Client: The target is Cu-Zn superoxide dismutase from Sporolactobacillaceae: MTLKNNKGNAIGKALLVQTNNGVLVQVKASGLDPGFHGIHFHEVGRCEGPDFSSAGGHFNPFQKEHGLKNPKGSHAGDLNNITADAQGIVNTTFITRRVTLKKGEKHSLFDLDGSALIIHAKADDQMSNPSGNSGDRVVCGVIKK

The starting antibody Fv, numbered sequentially along each chain, is: VH: QVQLQESGPGLVKPSETLSLTCTVSGFSLSMYFLHWVRQAPGKGLEWLGVISSLGYKEYNTPFTSRLTISVDTSKNQFSLKLSSVTAADTAVYYCAREEDDTFDHWGQGTLVTVSS VL: EIVLTQSPDFQSVTPKEKVTITCRASQSVQINLHWYQQKPDQSPKLLIKHATTLESGIPSRFSGSGSGTDFTLTINSLEAEDAATYYCQQSYDSLPTFGQGTKLEIK

Predicted structure:
């Protein structure tokens, strides 16, 4: 999928692959502030700038609280932070078991509205509702069926 | 109204650098991925690489040591340099825009011949 | 690298016939498979995107099908202007690849 920033600039690509161990996610992007960034799956496959509010909230089919460290968490769409290097480049691969690309399951990213991948301005604290104080949505990509 | 146009020398000597420019109009260069694709005479399409104006780049594996793609947003241009060329680099070179994971608009192509 | 293998390499066809071209991927690309038409001395032209979606302005006699590893381009009732070389292309990963091409000529 194409990753775009708030100005609509094409800045990177992401790939999602269904595996036996979960969904593998690859992210290659540039033009981010160096440091940690929150990254999440969002409930609607729409990336309308500048604020990406069209993507809705975090993908949360089981109606849990935010955060991988929250005892009442987590959203199915919650992920560990990613890191942009000193040049503002992200190049990372990780796996999550909280979602699937298989159709017909409650935690599927391929529901009626689709899903979006969003990178935030700041790190996710993995505790605070609704988004871990991760700040503005700065990158968005539509997850295609 | 979306247009891409390749330009550059049609003849390049072996061991030298092939240098091409794609001039675009009808869209914002910064909002799209921009590609180079080539086609040797009578052969198929070969993807060379992609760039965005904010630093995203990928080059096809055989070309990583010889290929440079760059962008100049102020001139609505992106460029290709391929160093140390041989006769195998003789081809029609296309620039293309990517939208929705497809190459939806292409330049008309420019033939580059590598010969002494 | 995801290798795309087209079949046949070449086909001589009669107008008004149904023509089928196949593309096989070395691994699943899901629906991230696209078809292009290239007429002699012209740039490629996008026909079908995401396996089945007809690009705007392309005649309805063109259709695409398939998912995963096996894909088909179909021309229902071939016309003379359809004489061209056809390429499949995958966008599944960050390294786009093309099939080797299928050339159609009119008898």
């Amino acid at each position: 999928m194409t990753l775009k920033n708030n100005k609509g600039n094409a800045i990177g690509k992401a790939l999602l692959v269904q595996t036996n161990n979960g969904v593998l996610v690859q992210v290659k992007a540039s033009g981010l502030d160096p440091g940690f960034h929150g990254i999440h799956f969002h409930e609607v496959g729409r990336c309308e700038g500048p604020d990406f509010s069209s993507a809705g909230g975090h993908f949360n089919p089981f109606q849990k609280e935010h955060g991988l460290k929250n005892p009442k968490g987590s959203h199915a769409g919650d992920l560990n932070n990613i890191t942009a290097d000193a040049q503002g480049i992200v190049n990372t691969t990780f796996i999550t078991r909280r979602v699937t690309l298989k159709k017909g399951e409650k935690h599927s990213l391929f529901d009626l509205d689709g899903s979006a991948l969003i990178i935030h301005a700041k790190a996710d604290d993995q505790m605070s509702n609704p988004s871990g104080n991760s700040g503005d949505r700065v990158v968005c990509g539509v997850i295609k069926k | 109204q979306v247009q891409l146009q390749e330009s550059g020398p049609g003849l390049v000597k072996p061991s030298e650098t092939l240098s091409l420019t794609c001039t675009v109009s009808g869209f914002s260069l910064s909002m799209y991925f921009l590609h180079w694709v080539r086609q040797a005479p009578g052969k198929g399409l070969e993807w060379l690489g992609v760039i965005s104006s904010l630093g995203y780049k990928e080059y096809n594996t055989p070309f990583t040591s010889r290929l440079t793609i760059s962008v100049d947003t102020s001139k609505n241009q992106f460029s290709l340099k391929l160093s140390s060329v041989t006769a195998a680099d003789t081809a029609v070179y296309y620039c293309a825009r990517e939208e929705d994971d497809t190459f939806d608009h292409w330049g008309q192509g420019t033939l580059v011949t590598v010969s002494s | 690298e995801i290798v795309l293998t087209q079949s046949p390499d070449f086909q001589s066809v009669t107008p008004k016939e149904k023509v089928t071209i196949t593309c096989r991927a070395s691994q699943s690309v899901q629906i991230n498979l696209h078809w292009y038409q290239q007429k002699p001395d012209q740039s490629p032209k996008l026909l079908i995107k995401h396996a089945t979606t007809l690009e705007s302005g392309i005649p309805s006699r063109f259709s695409g099908s398939g998912s995963g590893t096996d894909f088909t381009l179909t021309i229902n009732s071939l016309e003379a202007e359809d004489a061209a070389t056809y390429y499949c292309q995958q966008s599944y990963d960050s390294l786009p690849t093309f099939g080797q091409g299928t050339k159609l000529e009119i008898k």

Consultant: All structures and binding effects here are computed, with nothing measured.

Client: What does VH Tyr56→Thr do? The tyrosine lies against target Gly12, Lys13 and Lys28, and its backbone hydrogen-bonds to target Ser30.

Consultant: Predicted binding is greatly reduced, and no reliable complex emerges. Threonine is probably too short to replace the ring's broad contact.

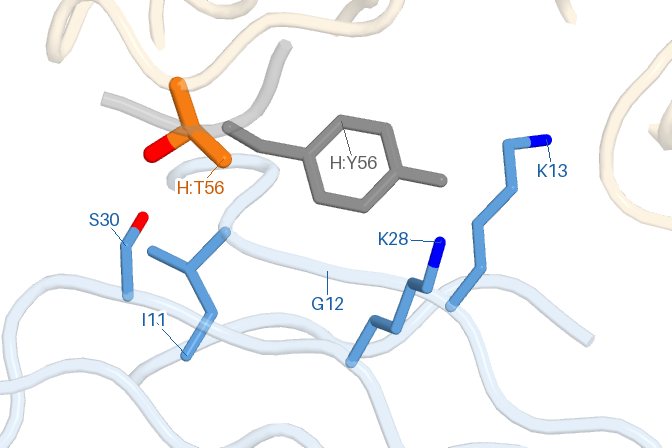
VH Tyr56→Thr overlaid on the earlier pose, with the old side chain gray, the new orange, and target residues including Gly12, Lys13 and Lys28 blue. The close-ups each come from a single predicted structure, whose polar contacts are dashed; the discussion ignores those that don't recur across predictions.

Client: And VH Met31→Asp + VH Tyr56→Phe? This keeps a ring at 56 and replaces a methionine touching target Gly8.

Consultant: It underperforms badly in silico, with no dependable binding geometry. Either the lost hydroxyl or the added charge could be responsible.

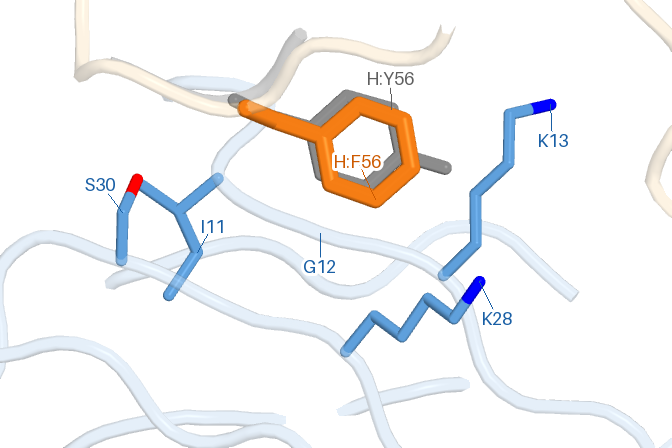
VH Tyr56→Phe beside target Gly12, Lys13 and Lys28.

Client: What about VH Tyr56→Met + VL His50→Trp? The histidine grazes target Lys144.

Consultant: This mutant is far inferior by the score, and its placement is uncertain. Flexible methionine may substitute poorly for a flat ring, though tryptophan's bulk could also matter.

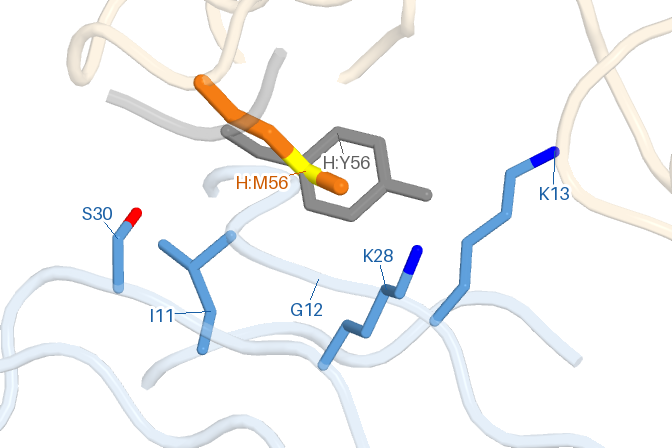
VH Tyr56→Met beside target Gly12, Lys13 and Lys28.

Client: How does VL Ser94→Leu fare? The serine makes no consistent target contact.

Consultant: Predicted binding is improved, so this becomes the working design. Leucine rests against target Lys13 and Gln26, probably using the hydrocarbon stretches that these polar side chains offer for packing.

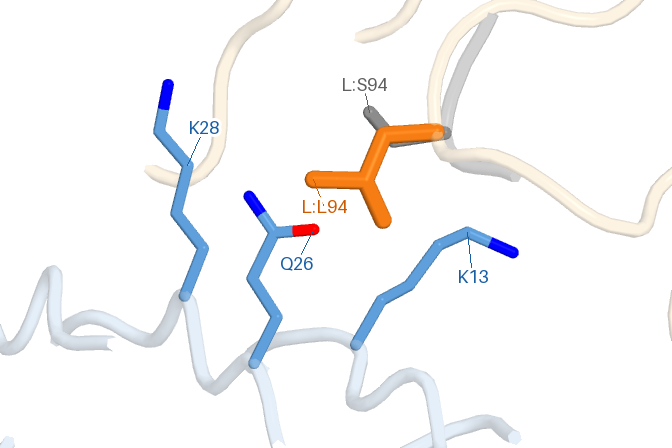
VL Ser94→Leu near target Lys13, Gln26 and Lys28.

Client: And VH Phe33→Leu + VL Asp93→Phe? VH Phe33 covers target Thr2, Ala10, Gly12 and Lys13, while the aspartate brushes target Leu15.

Consultant: The pair is predicted to impair binding severely. VH Leu33 misses target Gly12, and VL Phe93 only skims target Leu15 and Val17. Packing against target Lys28 passes from VH Glu58 to VL Leu94. Losing the ring over glycine is a plausible cause, but neither mutation is isolated.

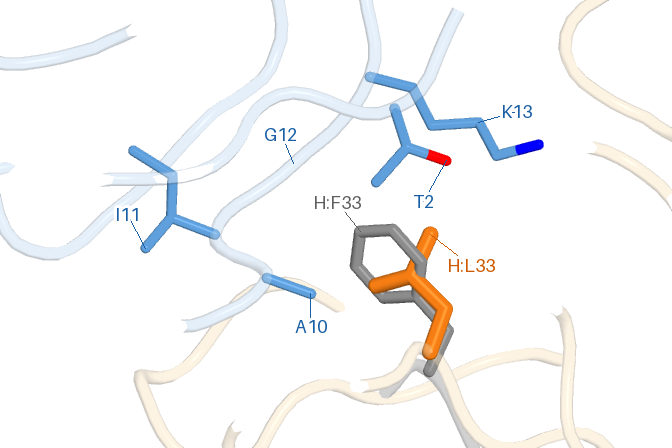
VH Phe33→Leu against target Thr2, Ala10, Gly12 and Lys13.

Client: What of VH Phe33→Asp + VH Ser52→Leu? The serine hydrogen-bonds to the backbone of target Ala10, a residue the ring also touches.

Consultant: Predicted binding is sharply reduced, leaving no trustworthy structure. Aspartate offers little packing surface and leucine's side chain cannot hydrogen-bond, so both may contribute.

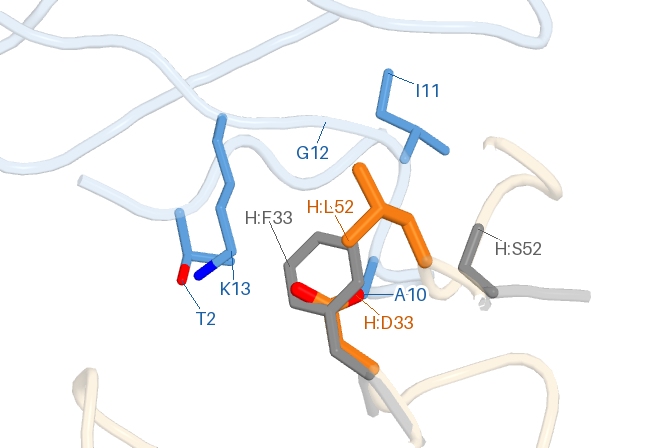
VH Phe33→Asp + VH Ser52→Leu overlaid on the earlier pose, near target Thr2, Ala10 and Lys13.

Client: And VH Gly55→Thr, where glycine lightly touches target Ser30?

Consultant: It underperforms heavily in silico and finds no convincing fit. The loop may lack room for a side chain, or need a backbone conformation that favors glycine.

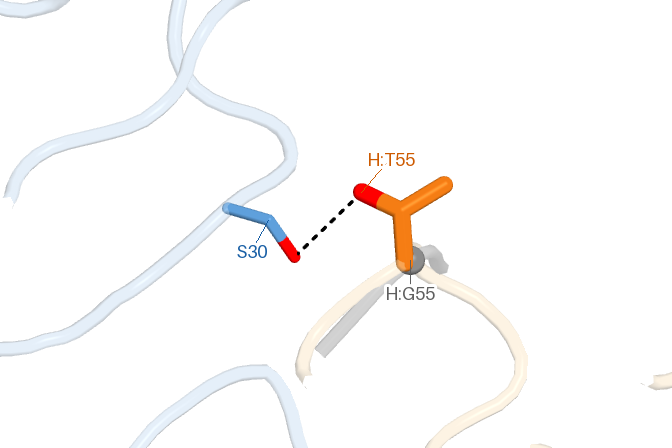
VH Gly55→Thr beside target Ser30.

Client: What happens with VH Tyr56→His + VL Ile31→Leu? That changes the ring over target Gly12 and a marginal contact with target Lys145.

Consultant: It is far inferior by the score, with unresolved contacts. Histidine's smaller, more polar ring may cover the strand poorly, although the VL mutation could contribute.

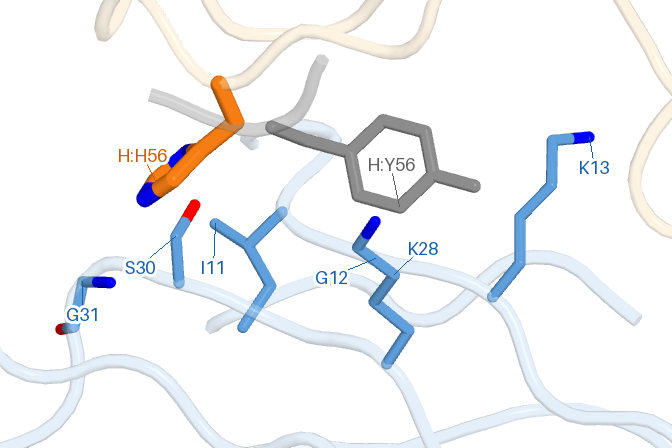
VH Tyr56→His overlaid on the earlier pose, near target Gly12, Lys13 and Lys28.

Client: Consider VH Ser30→Thr + VH Glu58→Asp + VL Asn32→Tyr. The serine hydrogen-bonds to target Asn9 and, backbone to backbone, Ala10. The glutamate packs and forms a salt bridge with target Lys28, and the asparagine grazes target Lys145.

Consultant: Predicted binding is reduced. The backbone bond and salt bridge survive, but the bond to target Asn9 and the acid's packing disappear. Those losses may outweigh VL Tyr32's new contact with target Lys144.

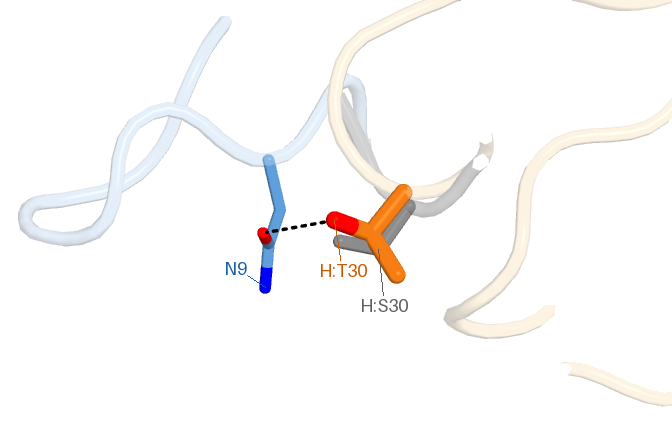
VH Ser30→Thr beside target Asn9.

Client: And VH Ser52→Ile alone, replacing the serine bonded to target Ala10?

Consultant: That is predicted to impair binding greatly, and no credible complex results. A small hydroxyl probably suits this spot against the target backbone better than a branched hydrocarbon.

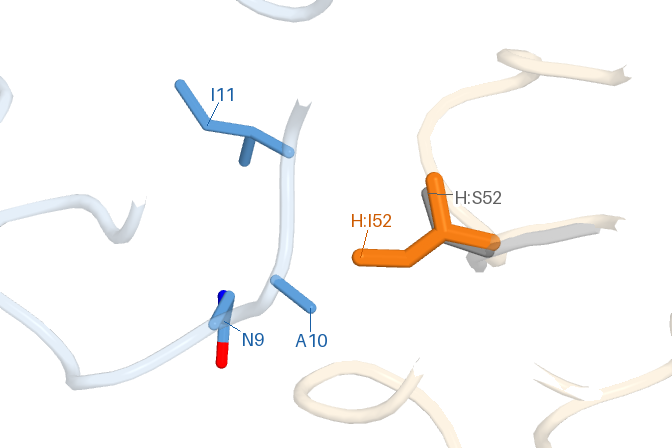
VH Ser52→Ile overlaid on the earlier pose, near target Asn9, Ala10 and Ile11.

Client: How about VH Met31→Asp + VH Leu54→Phe? The methionine now skims target Lys4, Gly8, Asn9 and Ala10. The leucine sits against target Asn9 and Ile11, its backbone bonded to target Ser30.

Consultant: This mutant underperforms in silico. Phenylalanine keeps leucine's contacts and aspartate hydrogen-bonds to target Asn9, but VL Tyr92 loses its packing against target Leu15. The Fv may sit slightly differently.

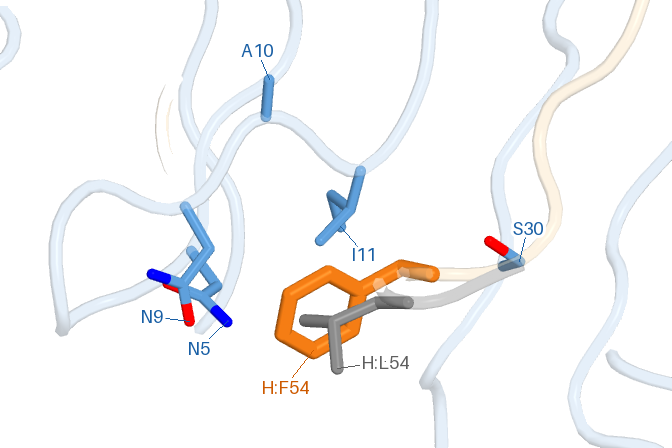
VH Leu54→Phe near target Asn9, Ile11 and Ser30.

Client: And VH Glu58→Asp + VL Ile31→Glu, changing the salt-bridge partner of target Lys28 and a residue brushing target Lys145?

Consultant: Predicted binding is essentially unchanged, so the working design stays. Aspartate keeps the bridge without the packing, and VL Glu31 remains peripheral. Charge may matter more than length at VH 58.

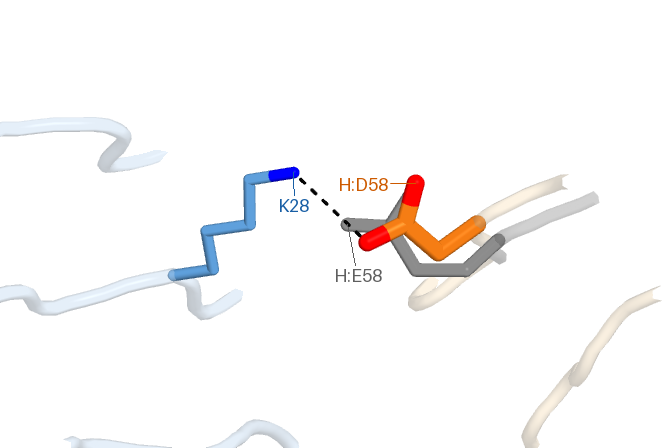
VH Glu58→Asp beside target Lys28.

Client: What about VH Ser30→Lys + VH Thr102→Ala + VL Ile31→Glu? The serine bonds to target Asn9 and Ala10, the threonine has no lasting target contact, and the isoleucine grazes target Lys145.

Consultant: It outperforms the working design in silico, and all three mutations carry forward. VH Lys30 keeps only the backbone bond to target Ala10, and the other two gain no contacts. Elsewhere, VH Ser52 settles against target Ala10 and VL Leu94 against target Lys28. The benefit may be indirect, with no single mutation clearly responsible.

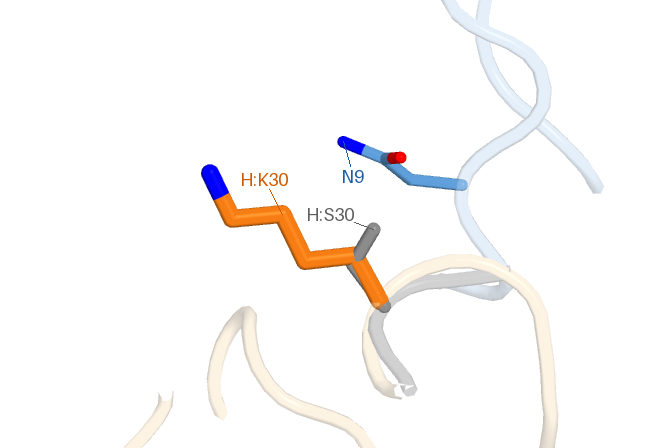
VH Ser30→Lys beside target Asn9.

Client: And VL Gln30→Gly + VL Tyr92→Phe? The glutamine skims target Leu16, Leu101 and Lys145, while the tyrosine rests on target Leu15 and Val17.

Consultant: This pair is superior by the score and joins the working design. Phenylalanine keeps both contacts, and glycine just brushes target Lys145. A less polar ring may suit that hydrophobic patch, but the contacts do not reveal which mutation helps.

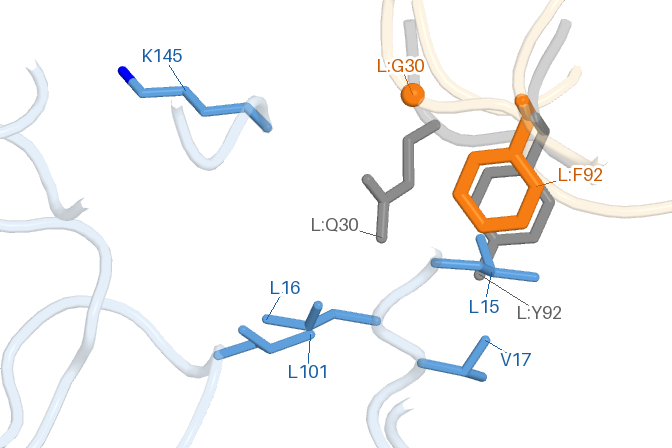
VL Gln30→Gly + VL Tyr92→Phe near target Leu15, Leu16, Val17, Leu101 and Lys145.

Client: Take VH Lys57→Glu + VH Glu98→His + VL Asn32→Tyr. The lysine's backbone bonds to target Lys28, VH Glu98 forms a salt bridge with target Lys13, and the asparagine grazes target Lys145.

Consultant: Predicted binding is greatly reduced, with no reliable arrangement. Removing the charge partner of target Lys13 is a plausible cause, though the other mutations may share the cost.

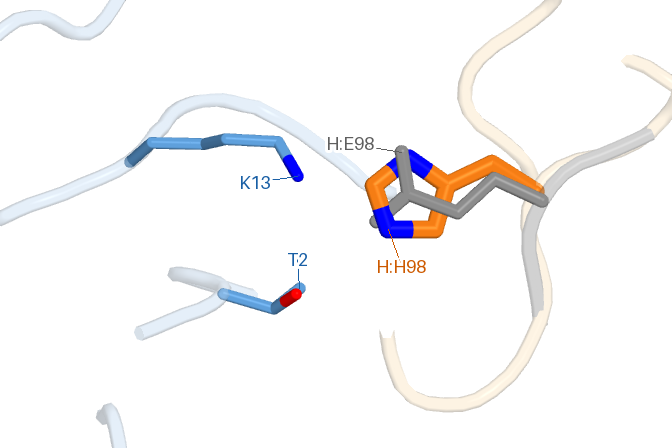
VH Glu98→His overlaid on the earlier pose, near target Thr2 and Lys13.

Client: What of VH Leu54→Phe + VL Phe92→Gly + VL Leu94→Ala? Their respective target contacts are Asn9 and Ile11, Leu15 and Val17, and Lys13 and Gln26.

Consultant: The mutant is far inferior by the score. VH Phe54 keeps its packing and makes a backbone bond to target Ser30, but both shortened VL residues merely brush target Leu15. Lost VL packing probably explains much of the drop.

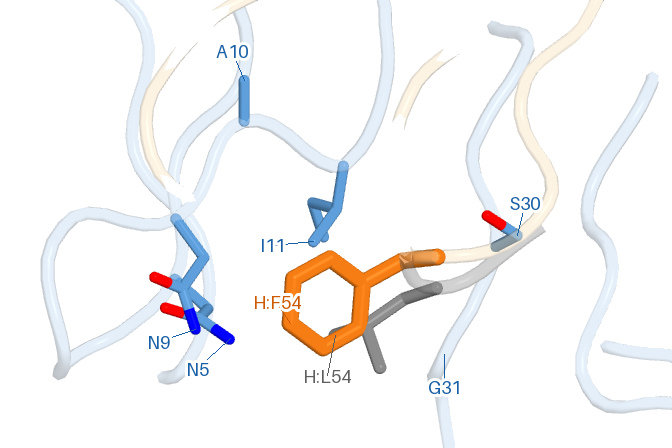
VH Leu54→Phe among target Asn9, Ile11 and Ser30.

Client: And VH Ser52→Phe + VL Asn32→Glu + VL His50→Gln? The serine nestles against target Ala10 and bonds to its backbone. The others lightly touch target Lys145 and Lys144, respectively.

Consultant: Together they are predicted to impair binding severely, and the Fv has no clear placement. Crowding at VH 52 would fit the other bulky replacements there, though it is not isolated here.

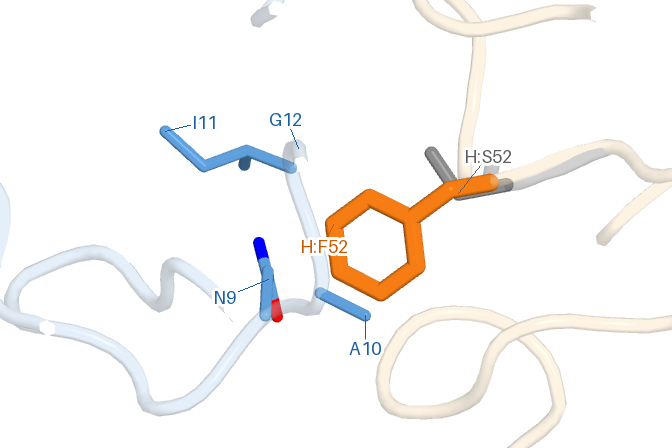
VH Ser52→Phe overlaid on the earlier pose, near target Asn9, Ala10, Ile11 and Gly12.

Client: Which design ranks highest overall?

Consultant: The one carrying VH Ser30→Lys + VH Thr102→Ala + VL Gln30→Gly + VL Ile31→Glu + VL Tyr92→Phe + VL Ser94→Leu. Its predicted binding is greatly improved over the start, and its interface is modelled with confidence: VH: QVQLQESGPGLVKPSETLSLTCTVSGFSLKMYFLHWVRQAPGKGLEWLGVISSLGYKEYNTPFTSRLTISVDTSKNQFSLKLSSVTAADTAVYYCAREEDDAFDHWGQGTLVTVSS VL: EIVLTQSPDFQSVTPKEKVTITCRASQSVGENLHWYQQKPDQSPKLLIKHATTLESGIPSRFSGSGSGTDFTLTINSLEAEDAATYYCQQSFDLLPTFGQGTKLEIK

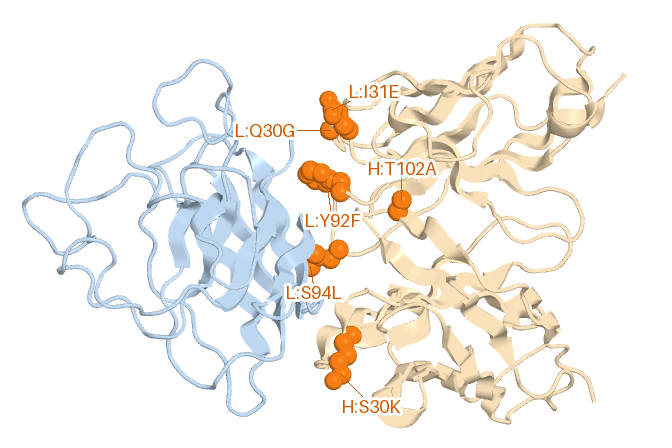
The whole final complex, with the target pale blue, the binder pale orange and side chains differing from the start as orange spheres.

Client: So what does this target want from a binder?

Consultant: The predictions favor aromatic rings over target Gly12 and Lys13, supplied by VH Phe33 and Tyr56. Nearby, they favor small residues, with VH Ser52 bonding to the backbone of target Ala10 and VH Gly55 beside target Ser30. VH Leu54 covers target Asn9 and Ile11, while VH 30 and 57 bond through their backbones.

Acidic side chains meet the target's lysines: VH Glu58 pairs with Lys28, VH Glu98 with Lys13, and VH Asp100 and Asp101, neither varied here, with Lys144. Aspartate appears tolerable at VH 58. Hydrophobic VL side chains extend the interface, with Phe92 on target Leu15 and Val17, and Leu94 on target Lys13 and Gln26. That leucine is the only gain traceable to one mutation.

The predictions argue against enlarging VH 52 or 55 and against replacing VH Tyr56. Combined mutants also suggest keeping the ring at VH 33, the charge at VH 98 and the bulk at VL 92 and 94.